Supplementary Note: Stepwise substitution in a 75-residue minibinder against a phage DUF559 domain-containing protein

The target is a DUF559 domain-containing protein from an uncultured Caudovirales phage.
Target sequence: MKHDYSAAVRLACRALQIPEPTAEYVFALPRKFRADFCWIPQQIILEIEGGTWIQGRHSRGESDHEKYNLAASLGYRVFRTTPQKVGNLALYHLIKGLL
Starting binder sequence: SLEALLKQRDEIFEEAKAFRKGIDMIYKALSESDLYSQEQKLKILEQLYKDYQYEHSLKQQHNAVQREYDRRAAQ

Co-folded model of the target and the binder:
Amino acid sequence: MKHDYSAAVRLACRALQIPEPTAEYVFALPRKFRADFCWIPQQIILEIEGGTWIQGRHSRGESDHEKYNLAASLGYRVFRTTPQKVGNLALYHLIKGLL
Amino acid sequence: SLEALLKQRDEIFEEAKAFRKGIDMIYKALSESDLYSQEQKLKILEQLYKDYQYEHSLKQQHNAVQREYDRRAAQ
Repeated sequence: MKHDYSAAVRLACRALQIPEPTAEYVFALPRKFRADFCWIPQQIILEIEGGTWIQGRHSRGESDHEKYNLAASLGYRVFRTTPQKVGNLALYHLIKGLL
Repeated sequence: SLEALLKQRDEIFEEAKAFRKGIDMIYKALSESDLYSQEQKLKILEQLYKDYQYEHSLKQQHNAVQREYDRRAAQ
């Protein structure tokens, strides 16, 4: 499922002439939290999040809280999208302004 | 091996499918966007055409691997 969306991220980056991010990047060794995509020099993370209201969830688990708090403490800016919106060029235009 | 050819074929198929999906999503987003001038849209479409050509080449590669598998399996 996430594999299918990595092409959309790469193609959107090519379309707007921005660098392609590193997929599945471990950003906080020795902790093994993994970012879906990361522009490493700029410390920008992009997360593709699935369904939001399944079984009473609000799109976050307990480990997601730890992951995002740790990313913030390390200076990362975390952007979040969904499978339905991963091709939205407005998202990548916003990120382009930060590169 | 025949198993290796099947794996290669399936990997090429999945990459081609992912590229087609990505191309379609970007095209839809471009058609719905107010962010870009027509000149900028044409530049983005030019890149999408190159991505489409890559997807087409993957389909050709998939078919070639399928033919090799069929050839070996008939022996």
Every structure and every binding outcome below is computed; none has been measured.

Step 1. The starting binder, the first parent sequence, is altered by M to L at position 25 (helix 1) and L to M at position 35 (loop). Its predicted grip on the target is loosened, and the parent is retained. In the parent, M25 lies against the target's V86 and G87, and L35 against the target's A90. The model places neither new side chain with confidence. Both substitutions exchange one nonpolar side chain for another, so the contacts do not explain the loss.

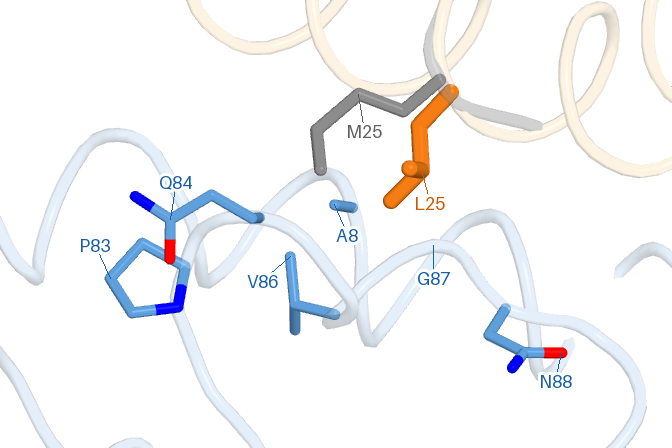
Close-up of M to L at position 25, laid onto the parent pose, with target residues A8, P83, Q84, V86, G87 and N88; the old side chain is gray, the new one orange and the target blue. The close-ups each come from a single predicted structure, whose polar contacts are dashed; the discussion ignores those that don't recur across predictions.

Step 2. Regarding the target, the variant with Q to Y at position 47 and D to W at position 51, both in helix 2, is predicted to be a worse binder than the parent sequence, which stays in place. Q47 rests on the target's R14 and A15; D51 touches the target's L11 and forms a salt bridge with its R14. The variant's pose is uncertain here. Tryptophan carries no charge to pair with R14, which may contribute, but the two substitutions are not separated.

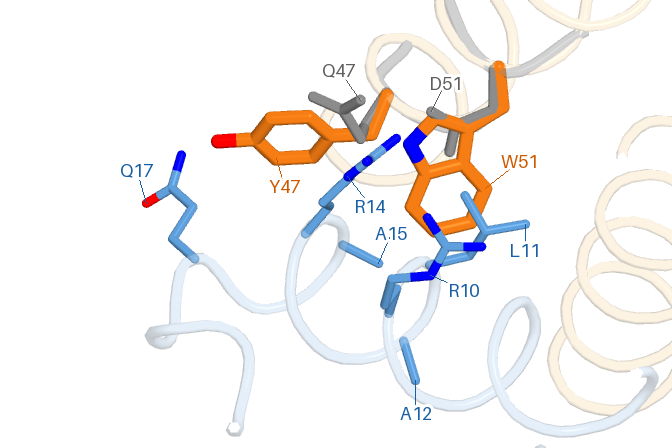
Close-up of Q to Y at position 47 and D to W at position 51, laid onto the parent pose, with target residues R10, L11, A12, R14, A15 and Q17.

Step 3. Following Y to F at position 36, in the loop between the helices, predicted binding to the target is greatly enhanced, and the variant becomes the parent sequence. Y36 packs against the target's L16 and L89, and F36 keeps both contacts. The ring stays while its hydroxyl goes, which plausibly suits these nonpolar neighbors better.

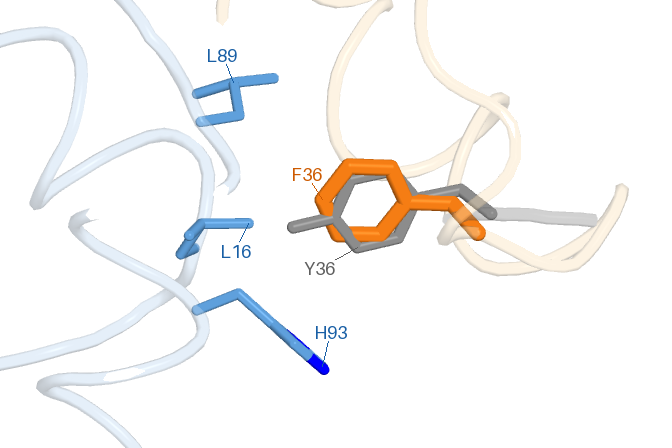
Close-up of Y to F at position 36, with target residues L16, L89 and H93.

Step 4. For G to Y at position 22 (helix 1), predicted binding to the target is far lower, and the parent sequence is unchanged. G22 makes only slight contact with the target's A8 and L11. Y22 has no reliably modelled position. A likely reason is size: a large aromatic ring replaces a residue with no side chain where the two proteins already lie close.

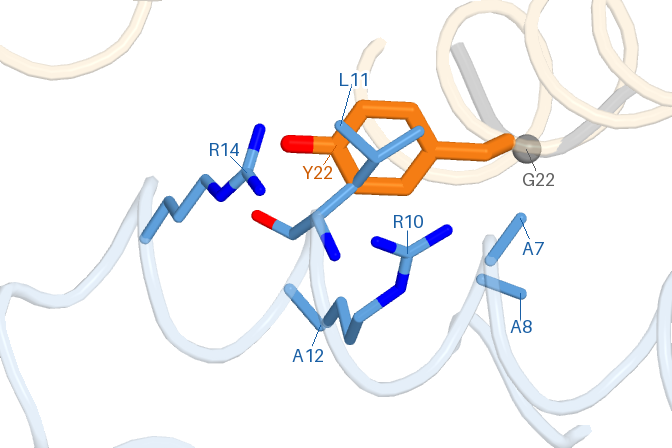
Close-up of G to Y at position 22, laid onto the parent pose, with target residues A7, A8, R10, L11, A12 and R14.

Step 5. Predicted binding of the target by this binder after A to D at position 18 and I to Q at position 26, both in helix 1, deteriorates severely; the parent sequence remains. A18 lightly touches the target's H3, D4 and A7, while I26 is buried against its L11, A12 and L89. Neither replacement is placed confidently. Glutamine's polar amide seems poorly suited to the nonpolar surface under I26, though the share of each substitution is unknown.

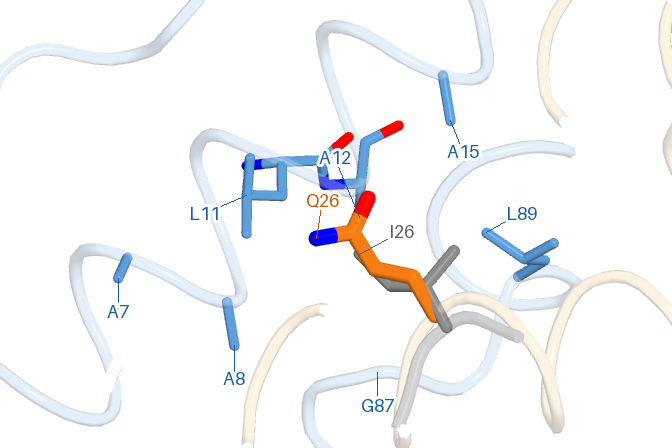
Close-up of I to Q at position 26, laid onto the parent pose, with target residues A7, A8, L11, A12, A15, G87 and L89.

Step 6. Against the target, the variant with L to N at position 35 is predicted to perform far worse than the parent sequence, which is kept. L35, in the loop, packs on the target's A90; the model gives no dependable placement for N35. The probable cause is polarity, since asparagine offers an amide where leucine offers a nonpolar surface.

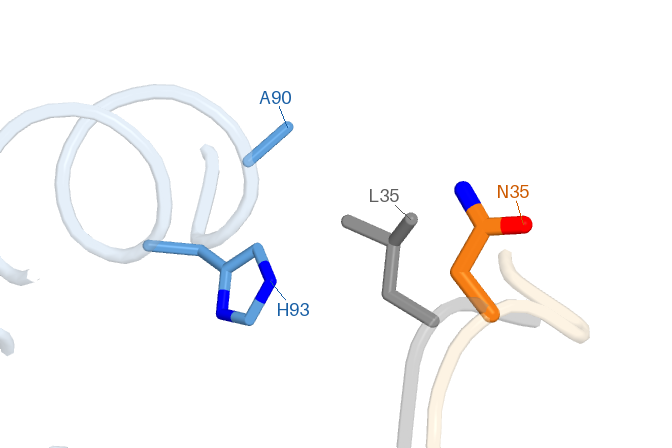
Close-up of L to N at position 35, laid onto the parent pose, with target residues A90 and H93.

Step 7. The binder is altered by D to A at position 51 (helix 2). Its predicted grip on the target is thereby loosened by a wide margin, and the parent sequence stands. D51 contacts the target's L11 and forms a salt bridge with its R14. The pose around A51 is not trustworthy, but alanine has no charge with which to pair with R14, which probably accounts for much of the loss.

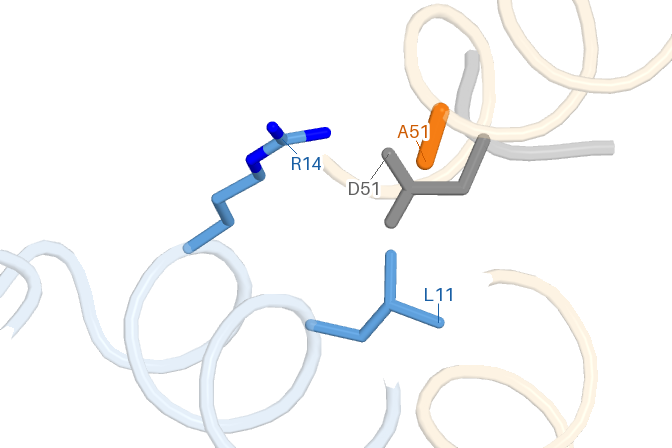
Close-up of D to A at position 51, laid onto the parent pose, with target residues L11 and R14.

Step 8. Regarding the target, the variant with G to K at position 22 and A to K at position 29, both in helix 1, is predicted to be a far worse binder than the parent sequence, which is retained. G22 sits lightly by the target's A8 and L11, and A29 by its G87, N88 and L89. In the variant the binder adopts a different pose, and neither lysine keeps a lasting contact with the target. Two long, charged side chains probably fit poorly at these close, largely nonpolar positions; their effects are not separated.

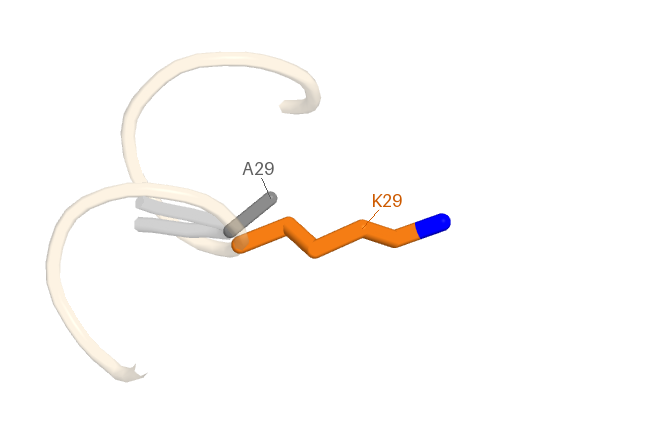
Close-up of A to K at position 29, with the old binder laid onto the new pose and no target residue close enough to be drawn.

Step 9. Following A to Y at position 18 (helix 1), predicted binding to the target is strongly reduced, and the parent sequence does not change. A18 only grazes the target's H3, D4 and A7. The model is unsure where Y18 goes. The added bulk of the aromatic ring may be hard to accommodate here.

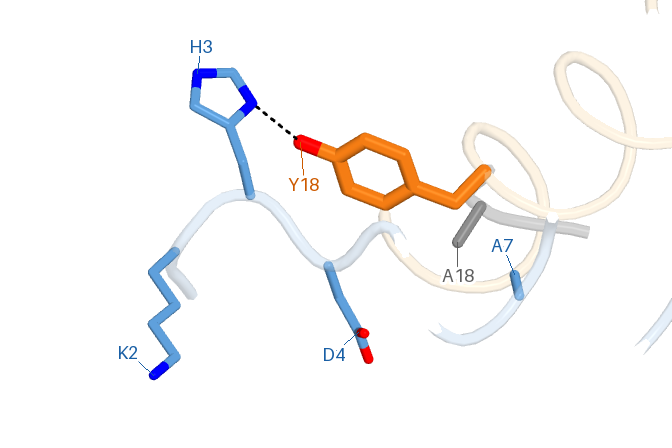
Close-up of A to Y at position 18, with target residues K2, H3, D4 and A7.

Step 10. For Q to P at position 47 (helix 2), predicted binding to the target is much lower, so the parent sequence carries on. Q47 lies against the target's R14 and A15, whereas P47 has no confident placement. Proline commonly disrupts a helix, so the damage may extend beyond the loss of one side chain.

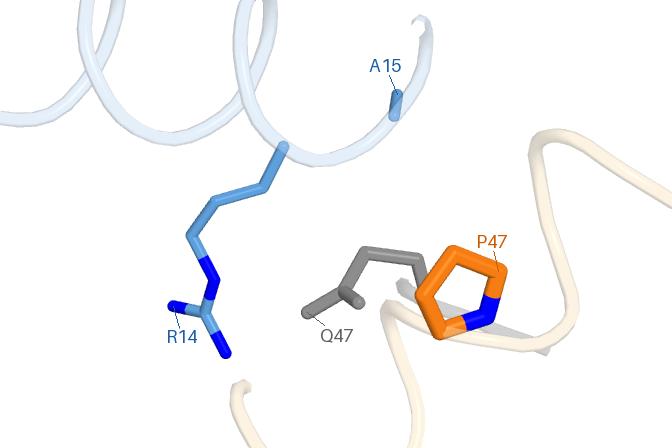
Close-up of Q to P at position 47, with target residues R14 and A15.

Step 11. Predicted binding of the target by this binder after K to R at position 21 (helix 1) remains comparable, and the parent sequence is kept. K21 has a marginal contact with the target's D4; R21 forms a salt bridge with it. Both side chains are positively charged, so the acidic partner was perhaps already served in part by lysine.

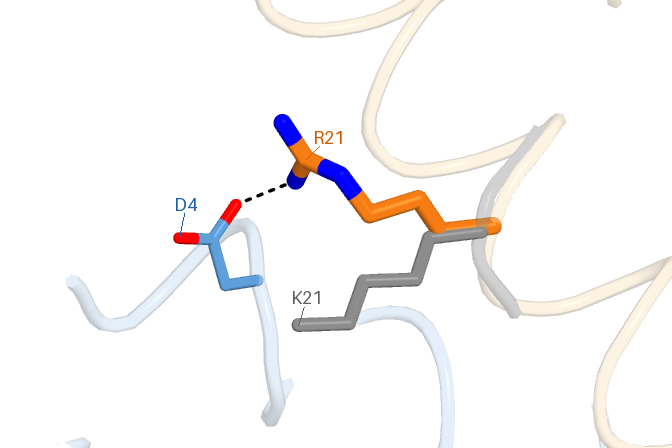
Close-up of K to R at position 21, with target residue D4.

Step 12. Against the target, the variant with G to A at position 22 (helix 1) and H to Q at position 56 (helix 2) is predicted to perform better than the parent sequence, and it becomes the new parent. G22 barely meets the target's A8 and L11, while A22 packs on A7, A8 and L11. Position 56 has no steady contact with the target before or after. The small methyl group at position 22 may fill space against the nonpolar surface, but the substitutions are not tested apart.

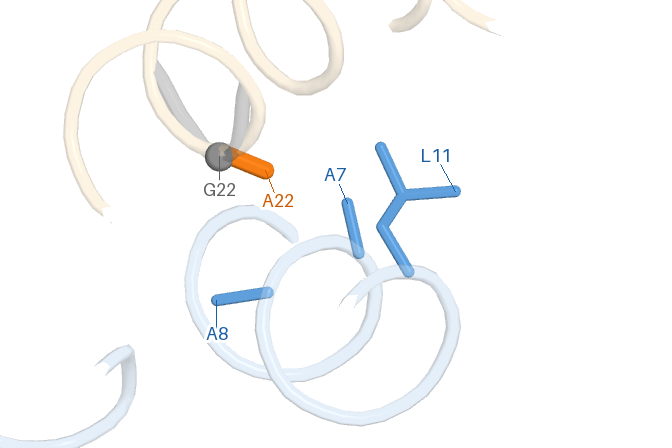
Close-up of G to A at position 22, with target residues A7, A8 and L11.

Step 13. The binder is altered by A to S at position 29 (helix 1). Its predicted grip on the target is thereby tightened, and the variant becomes the parent sequence. A29 lightly touches the target's G87, N88 and L89. S29 packs on N88 and L89, and hydrogen-bonds to N88 and to the backbone of L89. A small polar side chain thus appears to gain bonds without demanding much room.

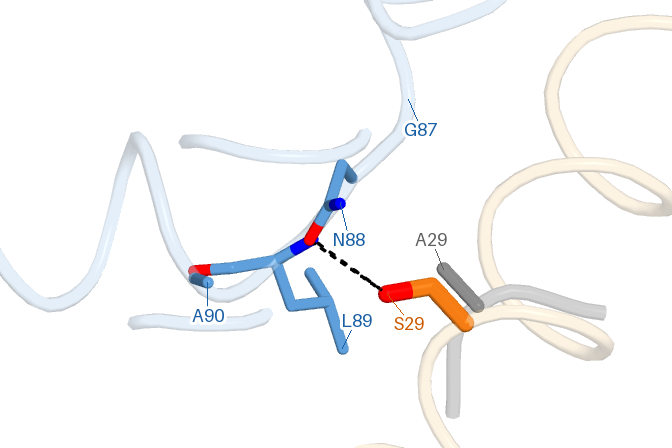
Close-up of A to S at position 29, with target residues G87, N88, L89 and A90.

Step 14. Regarding the target, the variant with M to A at position 25 (helix 1) and I to Q at position 44 (helix 2) is predicted to be a far worse binder than the parent sequence, which remains. M25 covers the target's V86 and G87; I44 packs on its A15, L16 and L89. Neither new side chain is modelled reliably. Together the substitutions remove nonpolar surface, a plausible cause, but the result does not show which matters more.

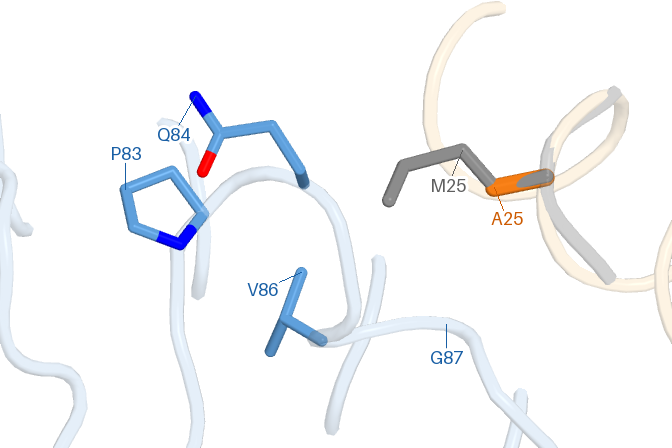
Close-up of M to A at position 25, laid onto the parent pose, with target residues P83, Q84, V86 and G87.

Step 15. Following A to L at position 18 (helix 1), predicted binding to the target is essentially unaltered, and the parent sequence is retained. A18 brushes the target's D4 and A7, while L18 packs on D4. The binder's E14 also comes close to D4, and these like charges may offset any benefit of the larger contact.

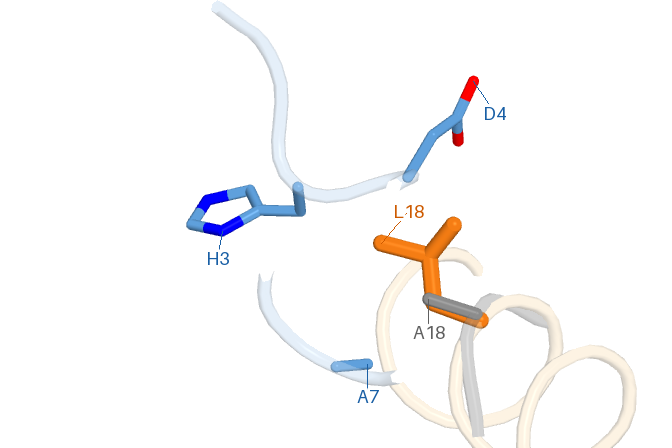
Close-up of A to L at position 18, with target residues H3, D4 and A7.

Step 16. For A to I at position 22 (helix 1), predicted binding to the target is lower, and the parent sequence stays. A22 and I22 pack on the same target residues, A7, A8 and L11. Elsewhere, the binder's S29 loses its hydrogen bond to the target's N88, and D51 loses its salt bridge with R14. Isoleucine's extra bulk may shift the binder enough to cost these polar contacts.

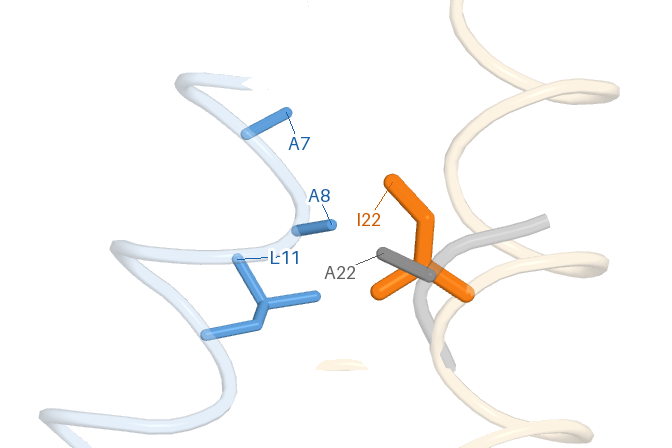
Close-up of A to I at position 22, with target residues A7, A8 and L11.

Step 17. Predicted binding of the target by this binder after L to W at position 30 (helix 1) remains comparable, and the parent sequence is not replaced. L30 packs on the target's L89, which W30 only skims. Meanwhile the binder's K21 settles against the target's D4. This gain may balance the weaker contact at position 30.

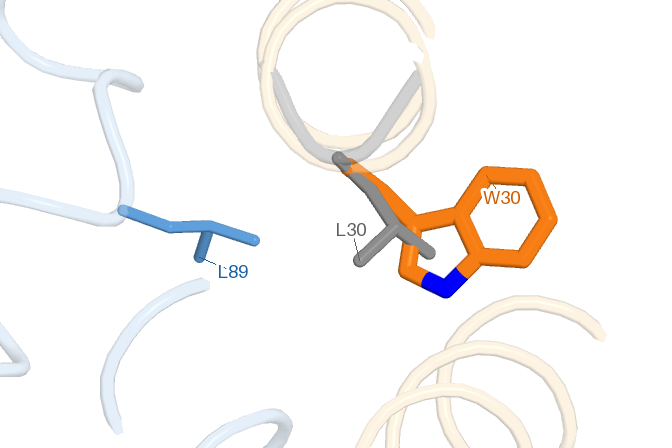
Close-up of L to W at position 30, with target residue L89.

The overall best is the parent sequence set at step 13, which carries F36, A22, Q56 and S29 and is predicted to bind far better than the starting binder.
Final binder sequence: SLEALLKQRDEIFEEAKAFRKAIDMIYKSLSESDLFSQEQKLKILEQLYKDYQYEQSLKQQHNAVQREYDRRAAQ

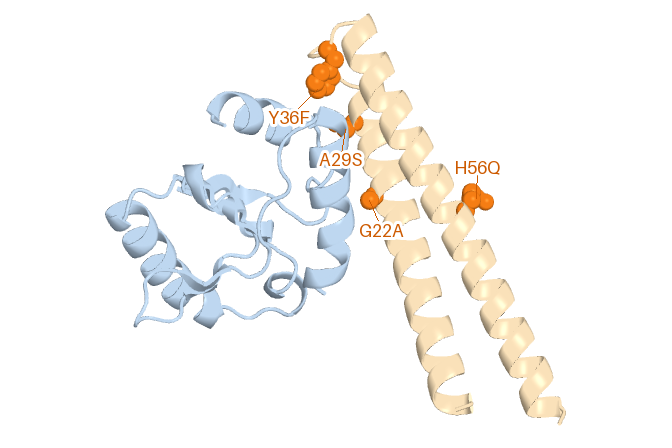
The whole final complex, with the target pale blue, the binder pale orange and the side chains that differ from the start as orange spheres.

What the predictions favor is a largely nonpolar binder surface with a few well-placed polar contacts. In helix 1, I26 meets the target's L11, A12 and L89, and M25 meets V86 and G87; in helix 2, I44 meets A15, L16 and L89. Nonpolar side chains look advisable at all three, although their replacements were tried only in pairs. In the loop, position 35 favors leucine over polar asparagine beside A90, and position 36 favors phenylalanine over tyrosine against L16 and L89. Position 30 tolerates leucine or tryptophan.

Where helix 1 runs close to the target, size matters. Position 22 appears to favor alanine: tyrosine and isoleucine are both predicted to weaken binding, while the benefit of alanine over glycine was seen only alongside the change at position 56. Position 29 favors serine, which can bond to N88 and L89. Position 18 accepts alanine or leucine but not tyrosine.

Charge matters most at position 51, where aspartate pairs with the target's R14 and should be kept. Position 21 accepts lysine or arginine near D4. Proline is best avoided at position 47, where glutamine rests on R14 and A15.